Designing a minibinder against UPF0145 protein D9V37_02535

The target, UPF0145 protein D9V37_02535 from Actinomycetes: MLVTTTNDLPGWEITKVCGEVFGLTVRSRNAFSQMGSGFKSVFGGELKGMTKNLSDSRMEVMNRMLEEARAKGGNAVVAMRFDTSEMGDTWTEICAYGTAVVAVPVTDAAKESARELGYGV

The starting binder, 90 residues long: QPSPFTMIHVPEDKNPRRNNAATYLLLYVMEMESAEEQLEELKEIRERLEELLERLEEEGDPENEERIETIRFILKYIRINIRQYRIQLQ

Predicted complex (target, then binder):
């Protein structure tokens, strides 16, 4: 699914607006370690610098947002943001949100990507 | 200050291990301050993963078959996203 932080999709045209979508989770501040082990099992130590700043909560809320976008009939999310709020000393709320849309490729490069991903023409 | 434009293809494969590994890399790249920096990081990750893939294939260890498939899946998405960054940076 295509995701952008702006209202534009260079190489693609928006044909429908499907509505606002969200992914939300609330976690204790100590809930980061499990994602690093899965990453290391694939890459070993080859991408060592990437394991320092990773959060499984960002992946979780991204996935939840994209599931809602798909359920609303969208194939892309525009104006996507992450938002993080602290709830007292113990809890962190993490949200991903944006607008689900239907987009079609209009450039040759975007059409090639759509074919590789199995999108209809 | 407005954030740099970030536009990525996020994988939706049925295999959660492939999706999680690829999405993890893309989220890491999205933390860079500009689209130019994000593109350069994708190219650098591509080179490192191509070298790792070559070594794993040369070793021929059947225990690495799933890792090899996962790396090939990720390289597909890296290539597609490099193409998308080039579109937006024109």
């Amino acid at each position: 699914m295509l995701v952008t932080t702006t209202n534009d999709l260079p190489g693609w045209e928006i044909t429908k607006v499907c509505g606002e979508v969200f992914g939300l989770t609330v976690r204790s501040r100590n809930a980061f370690s499990q994602m690093g082990s899965g990453f290391k099992s694939v890459f070993g130590g080859e991408l060592k610098g990437m394991t320092k700043n990773l959060s499984d909560s960002r992946m979780e809320v991204m996935n939840r947002m994209l599931e809602e976008a798909r359920a609303k009939g969208g194939n892309a999310v525009v104006a996507m943001r992450f938002d993080t709020s602290e709830m007292g000393d113990t809890w962190t709320e993490i949200c991903a949100y944006g607008t689900a849309v239907v987009a079609v490729p209009v450039t040759d490069a975007a059409k090639e990507s759509a074919r590789e991903l199995g999108y209809g023409v | 200050q407005p954030s740099p434009f970030t536009m990525i293809h996020v994988p939706e494969d049925k295999n959660p291990r492939r999706n999680n590994a690829a999405t993890y890399l893309l989220l890491y790249v999205m933390e860079m301050e500009s689209a130019e920096e994000q593109l350069e990081e994708l190219k650098e990750i591509r080179e490192r993963l191509e070298e790792l893939l070559e070594r794993l294939e040369e070793e021929g260890d059947p225990e690495n078959e799933e890792r090899i498939e996962t790396i090939r899946f990720i390289l597909k998405y890296i290539r597609i996203n490099i193409r998308q960054y080039r579109i937006q940076l024109q």

The binder's short strand pairs with the target's first strand at Met1 and Val3. Its three helices cover target Phe39, Val42, Phe43, Met50 and Met59, with helix 3 extending to target Glu112, Glu116 and Leu117. All structures and binding outcomes here are computed, not measured. Each step makes swaps in the binder and is compared with the parent, the best design up to that point.

Step 1. Met30 to Leu and Glu31 to Arg in helix 1, with Arg83 to Lys in helix 3, are inferior by the score. The variant cannot be placed confidently on the target. In the parent, Arg83 forms salt bridges with target Glu112 and Glu116 and a hydrogen bond to Ser113, a network that lysine may struggle to span. Met30 only grazes the target, as does Glu31, though an arginine at 31 could repel nearby target Arg58.

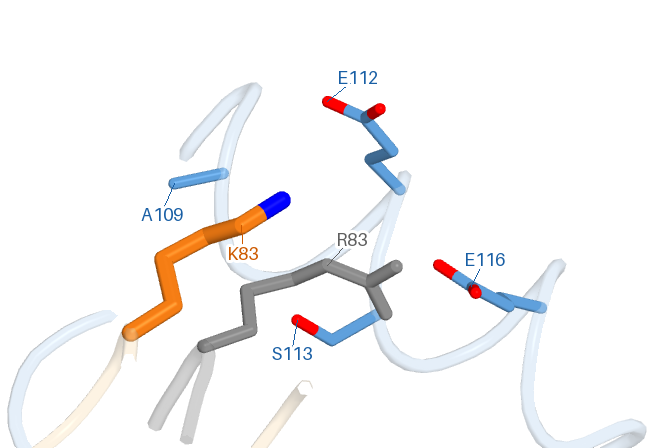
Arg83 to Lys beside target Glu112, Ser113 and Glu116, with the old side chain gray, the new one orange and target residues blue. The close-ups each come from a single predicted structure, whose polar contacts are dashed; the description keeps to bonds found in a majority of the models.

Step 2. Arg17 to Met and Tyr28 to Asp in helix 1, plus Leu52 to Gln in helix 2, score level with the parent, which stays. Met17 still lies against target Val42 but cannot keep the hydrogen bond to Ser41. Asp28 nearly lets go of target Met50, and Gln52 leaves target Phe43. These contacts seem dispensable, unless Glu31's new packing on target Arg58 compensates.

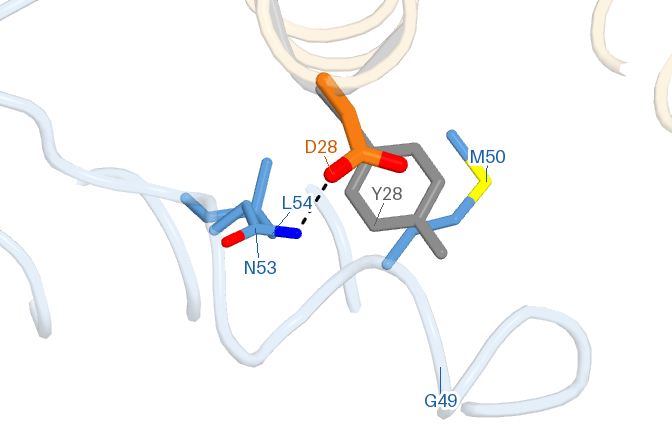
Tyr28 to Asp near target Met50, Asn53 and Leu54.

Step 3. Arg67 to Gln, Ile74 to Lys and Arg83 to Lys, all in helix 3, give an inferior score and no reliable pose. Arg67 had hydrogen-bonded to the backbone of target Ser41 and Val42, which the shorter glutamine may not reach. Lys74 puts a charge where isoleucine lay against target Phe43. Either could hurt, as could the recurring Lys83.

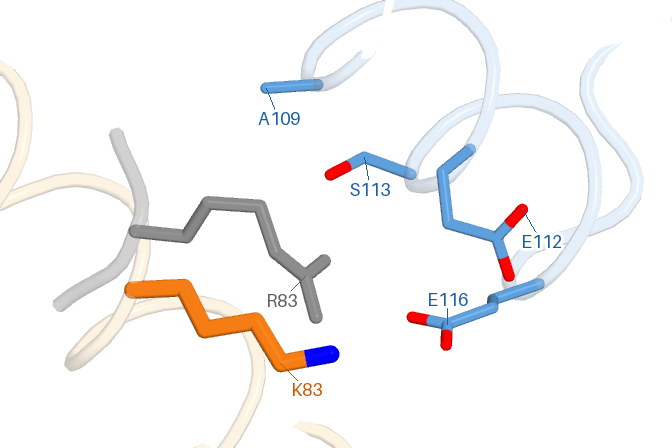
Arg83 to Lys among target Ala109, Glu112, Ser113 and Glu116.

Step 4. With Leu25 to Asp in helix 1 and Arg83 to Asp, the design is inferior by the score, and its placement is uncertain. Leu25 had nestled among target Phe39, Phe43 and Met50, where burying a carboxylate should be costly. Asp83 would face the two target glutamates with a like charge.

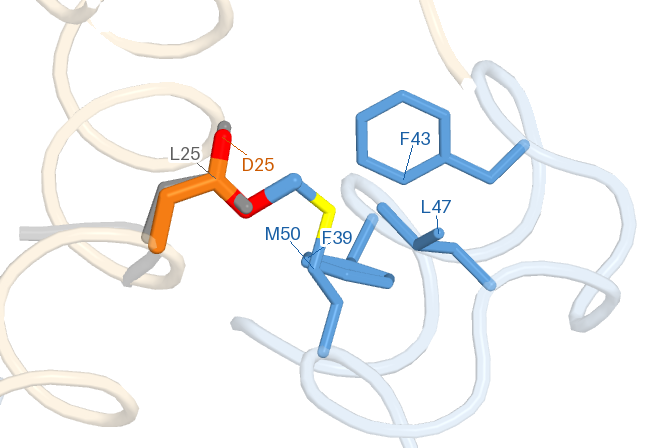
Leu25 to Asp near target Phe39, Phe43, Leu47 and Met50.

Step 5. Asn20 to Phe in helix 1, Arg55 to Thr in helix 2 and Arg67 to Leu prove inferior by the score. No dependable complex emerges. A phenyl ring may crowd target Met59, where Asn20 rested. Thr55 cannot keep the salt bridge to target Glu46, though step 2 lost that without a net cost, and leucine cannot make Arg67's hydrogen bonds.

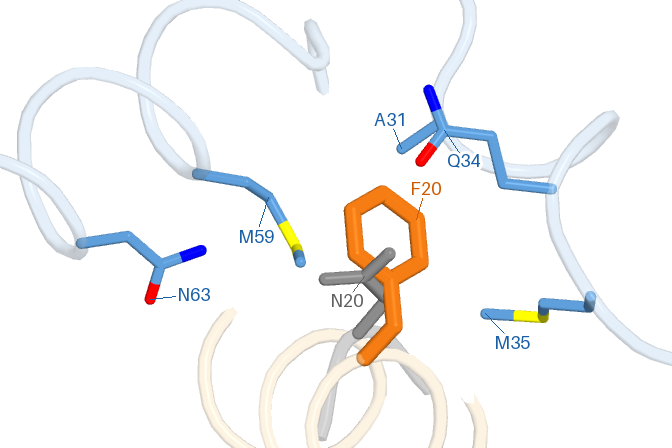
Asn20 to Phe near target Met35, Met59 and Asn63.

Step 6. Tyr28 to Trp with Arg83 to Lys also scores as inferior, without a trustworthy pose. The larger ring may not fit where tyrosine met target Met50. Lys83 has now appeared in three inferior variants, which casts suspicion on it, though it is never tested alone.

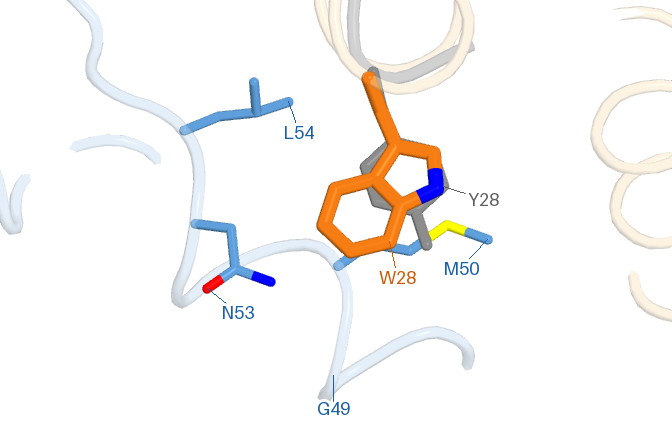
Tyr28 to Trp beside target Met50, Asn53 and Leu54.

Step 7. Thr23 to Ile in helix 1, with Thr70 to Ile and Ile80 to Val in helix 3, is superior by the score and becomes the parent. Ile23 settles against target Met59, which threonine only brushed, and Ile70 offers target Val42 a fully nonpolar neighbour. The smaller Val80 keeps target Leu117 and adds Ser113 and Glu116. Binder His9 and Asn19 also gain hydrogen bonds to target Tyr119 and Asn63, respectively. Better hydrophobic fit is a plausible reason, but the three swaps share the credit.

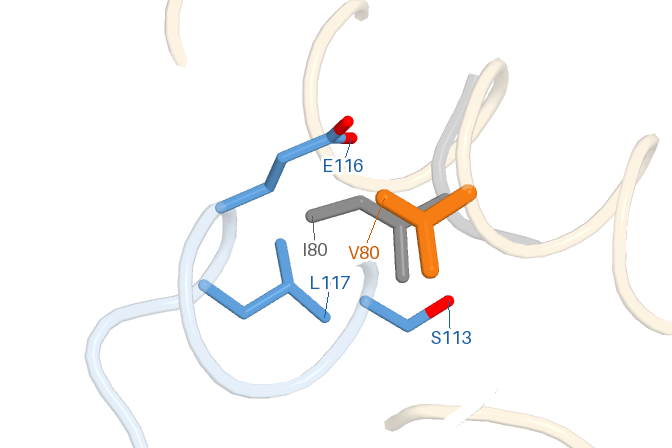
Ile80 to Val against target Ser113, Glu116 and Leu117.

Step 8. Tyr77 to Arg and Gln88 to Phe, both in helix 3, are far inferior by the score. Arg77 still contacts target Leu117, but sets a charged, flexible chain where an aromatic ring covered the leucine. Phe88 merely skims target Pro10, while Gln88 had no stable partner in this parent. Binder His9 loses its bond to target Tyr119, yet these changes only partly explain so large a drop.

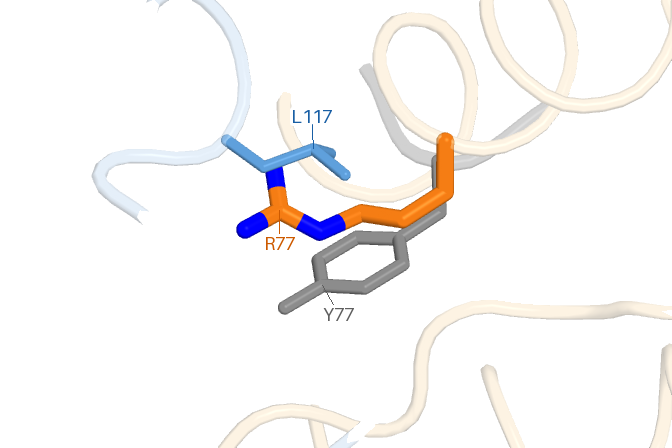
Tyr77 to Arg next to target Leu117.

Step 9. Ala21 to Ile in helix 1 and Ile71 to Leu in helix 3 yield a superior score, and both carry forward. Alanine reached only target Phe43, whereas Ile21 also meets Met35 and Val42. Leu71 rests against target Val42 and Phe43, which isoleucine scarcely reached in the parent. The pair appears to fill spare room around this hydrophobic patch.

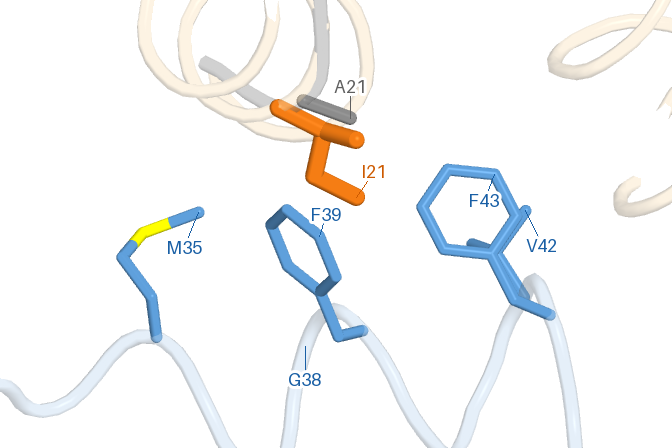
Ala21 to Ile among target Met35, Phe39, Val42 and Phe43.

Step 10. Ser3 to Ile in the opening loop, His9 to Asp in the strand and Tyr77 to Arg make a far inferior design by the score. Its position on the target is unresolved. Ser3 hardly contacted the target, but His9 lay against target Leu2, Leu117 and Tyr119, hydrogen-bonding to the last. Asp9 and Arg77 would both bring charge to target Leu117, probably a poor match.

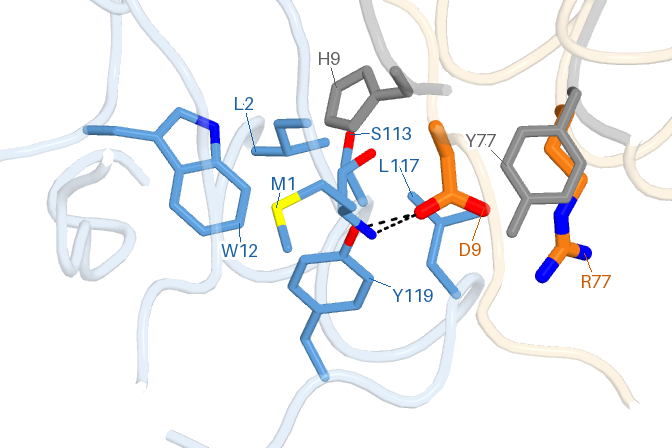
His9 to Asp and Tyr77 to Arg around target Leu2, Leu117 and Tyr119.

Step 11. Val10 to Ile in the strand, Asn20 to Thr and Ile21 back to Ala score as far inferior, with no convincing pose. Val10 fitted against target Val3 and Leu66, where extra bulk might strain the strand pairing. Thr20 may miss asparagine's hydrogen bond to target Asn63, and Ala21 presumably surrenders the wider packing seen in step 9.

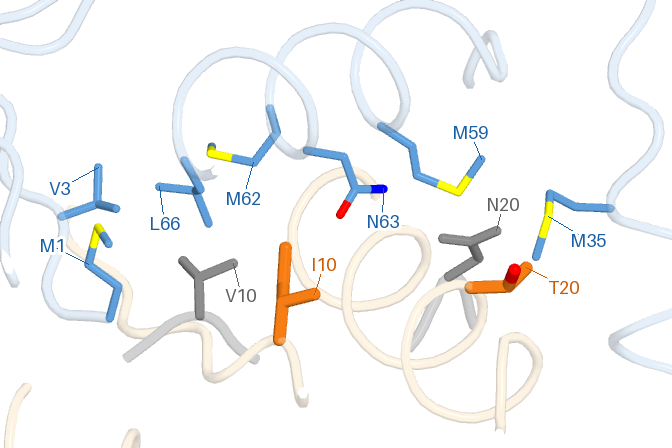
Val10 to Ile and Asn20 to Thr near target Val3, Met59, Asn63 and Leu66, with the variant laid onto the earlier design's pose.

Step 12. Phe5 to Pro in the opening loop and Leu25 to Ile are superior by the score, giving a new parent. Position 5 remains marginal to the interface, and Ile25 contacts target Phe39 and Phe43 just as leucine did. Binder Tyr24 picks up target Met50, and binder Arg48 gains a salt bridge to target Glu46. Proline may stiffen the loop, but the swapped residues' own contacts do not explain the gain.

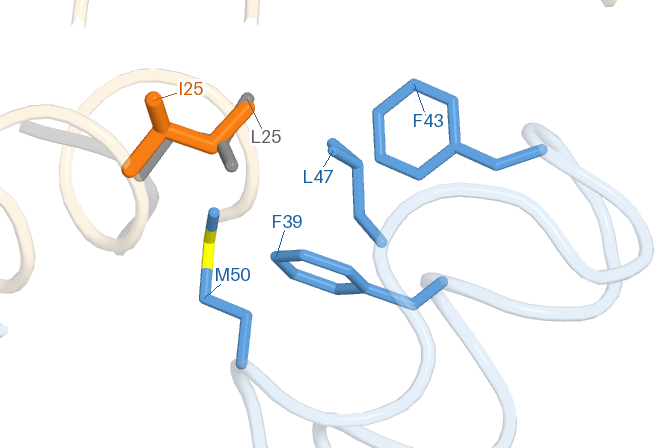
Leu25 to Ile beside target Phe39 and Phe43.

Step 13. Pro4 to Ala in the loop, Arg48 to Tyr in helix 2 and Leu71 to Ala come out inferior by the score. Position 4 stays peripheral. Tyr48 keeps target Leu47 and adds Phe39, but forfeits the salt bridge to Glu46. Ala71 still touches target Phe43 with less surface, while binder Ile21 loses that ring. The patch may be less well filled.

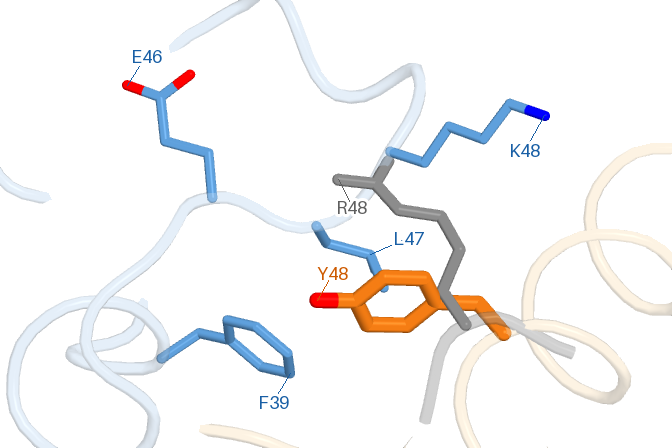
Arg48 to Tyr near target Phe39, Glu46 and Leu47.

Step 14. Combining His9 to Asp with Tyr24 to Gly in helix 1 is far inferior by the score. Asp9 retains target Leu2, Leu117 and the hydrogen bond to Tyr119. Tyr24 had spanned target Met35, Phe39, Met50, Thr51 and Leu54, hydrogen-bonding to the backbone of the last two. Glycine loses nearly all of this and may weaken the helix, making it the likelier cause, although Asp9 is not cleared.

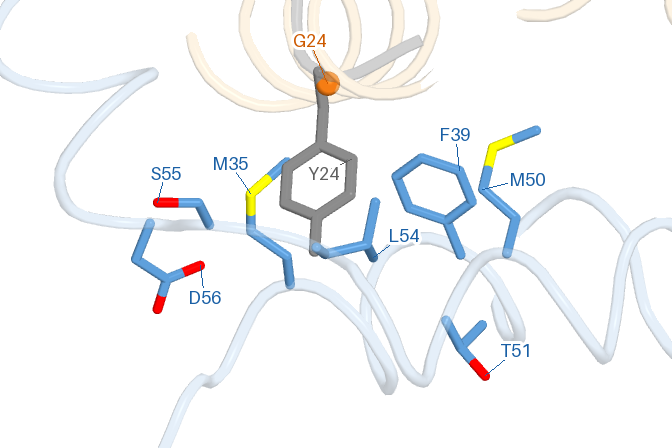
Tyr24 to Gly among target Met35, Phe39, Met50, Thr51 and Leu54.

Step 15. Asn20 to Gln and Ile74 to Gln give a far inferior score. The longer Gln20 moves to target Met35, abandoning Met59 and the hydrogen bond to Asn63, and binder Asn19 loses its bond to Asn63 too. Polar Gln74 all but leaves target Phe43. Both losses probably contribute.

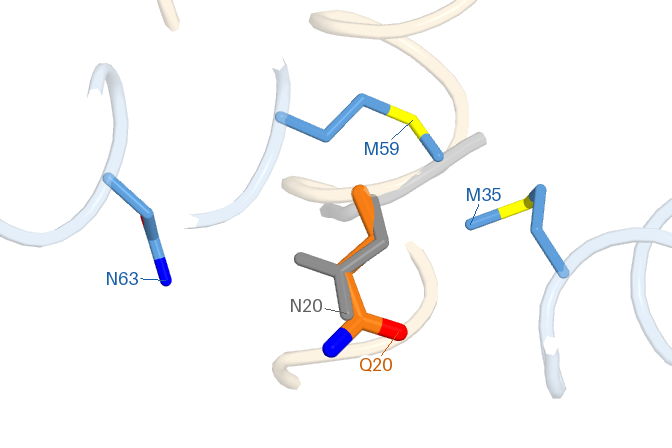
Asn20 to Gln near target Met35, Met59 and Asn63.

Step 16. Ser3 to Ile and, in the strand, Met7 to Trp leave the score essentially unchanged, so the parent stands. Ile3 finds target Thr5 and Arg81, where serine had no lasting contact. Trp7 keeps target Thr4 and Pro10 but loses Leu2 and Leu9, which the flexible methionine reached. Gains and losses may cancel.

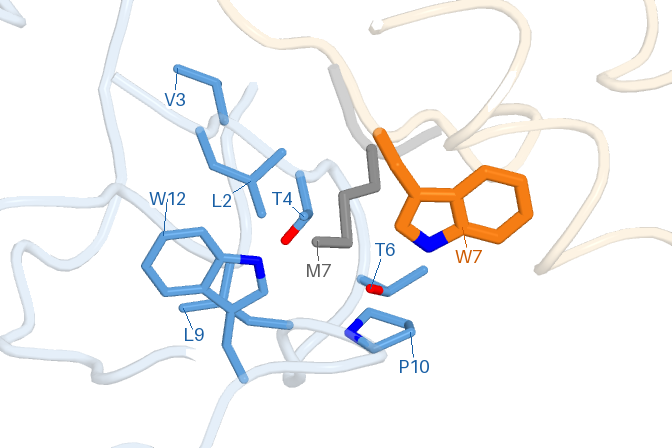
Met7 to Trp near target Leu2, Thr4, Leu9 and Pro10.

The best design comes from step 12 and carries Pro5, Ile21, Ile23, Ile25, Ile70, Leu71 and Val80. It is far superior to the start by the score, with a confidently predicted interface.

Its sequence: QPSPPTMIHVPEDKNPRRNNIAIYILLYVMEMESAEEQLEELKEIRERLEELLERLEEEGDPENEERIEILRFILKYIRVNIRQYRIQLQ

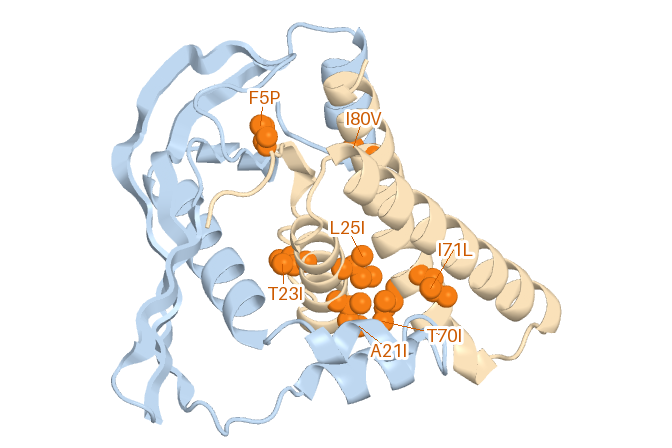
The final complex, with the target pale blue, the binder pale orange and side chains that differ from the start as orange spheres.

The predictions favor aliphatic binder side chains at 21, 25, 70, 71 and 74 around target Phe39, Val42 and Phe43, at 23 against target Met59, and at 80 against target Leu117. Binder Tyr24 supplies both broad packing and hydrogen bonds. The binder's strand pairs through Ile8 and Val10, while His9 and Tyr77 cover target Leu117. The favored polar partners are binder Asn20 for target Asn63, Arg48 for target Glu46, Arg67 for the target Val42 backbone and Arg83 for target Ser113 and Glu116.

The models disfavor designs that put charged or polar groups on the hydrophobic patch, strip back binder positions 21, 24 or 71, or replace Asn20 or Arg83, even conservatively. Because every swap came with others, these preferences remain inferences about individual positions.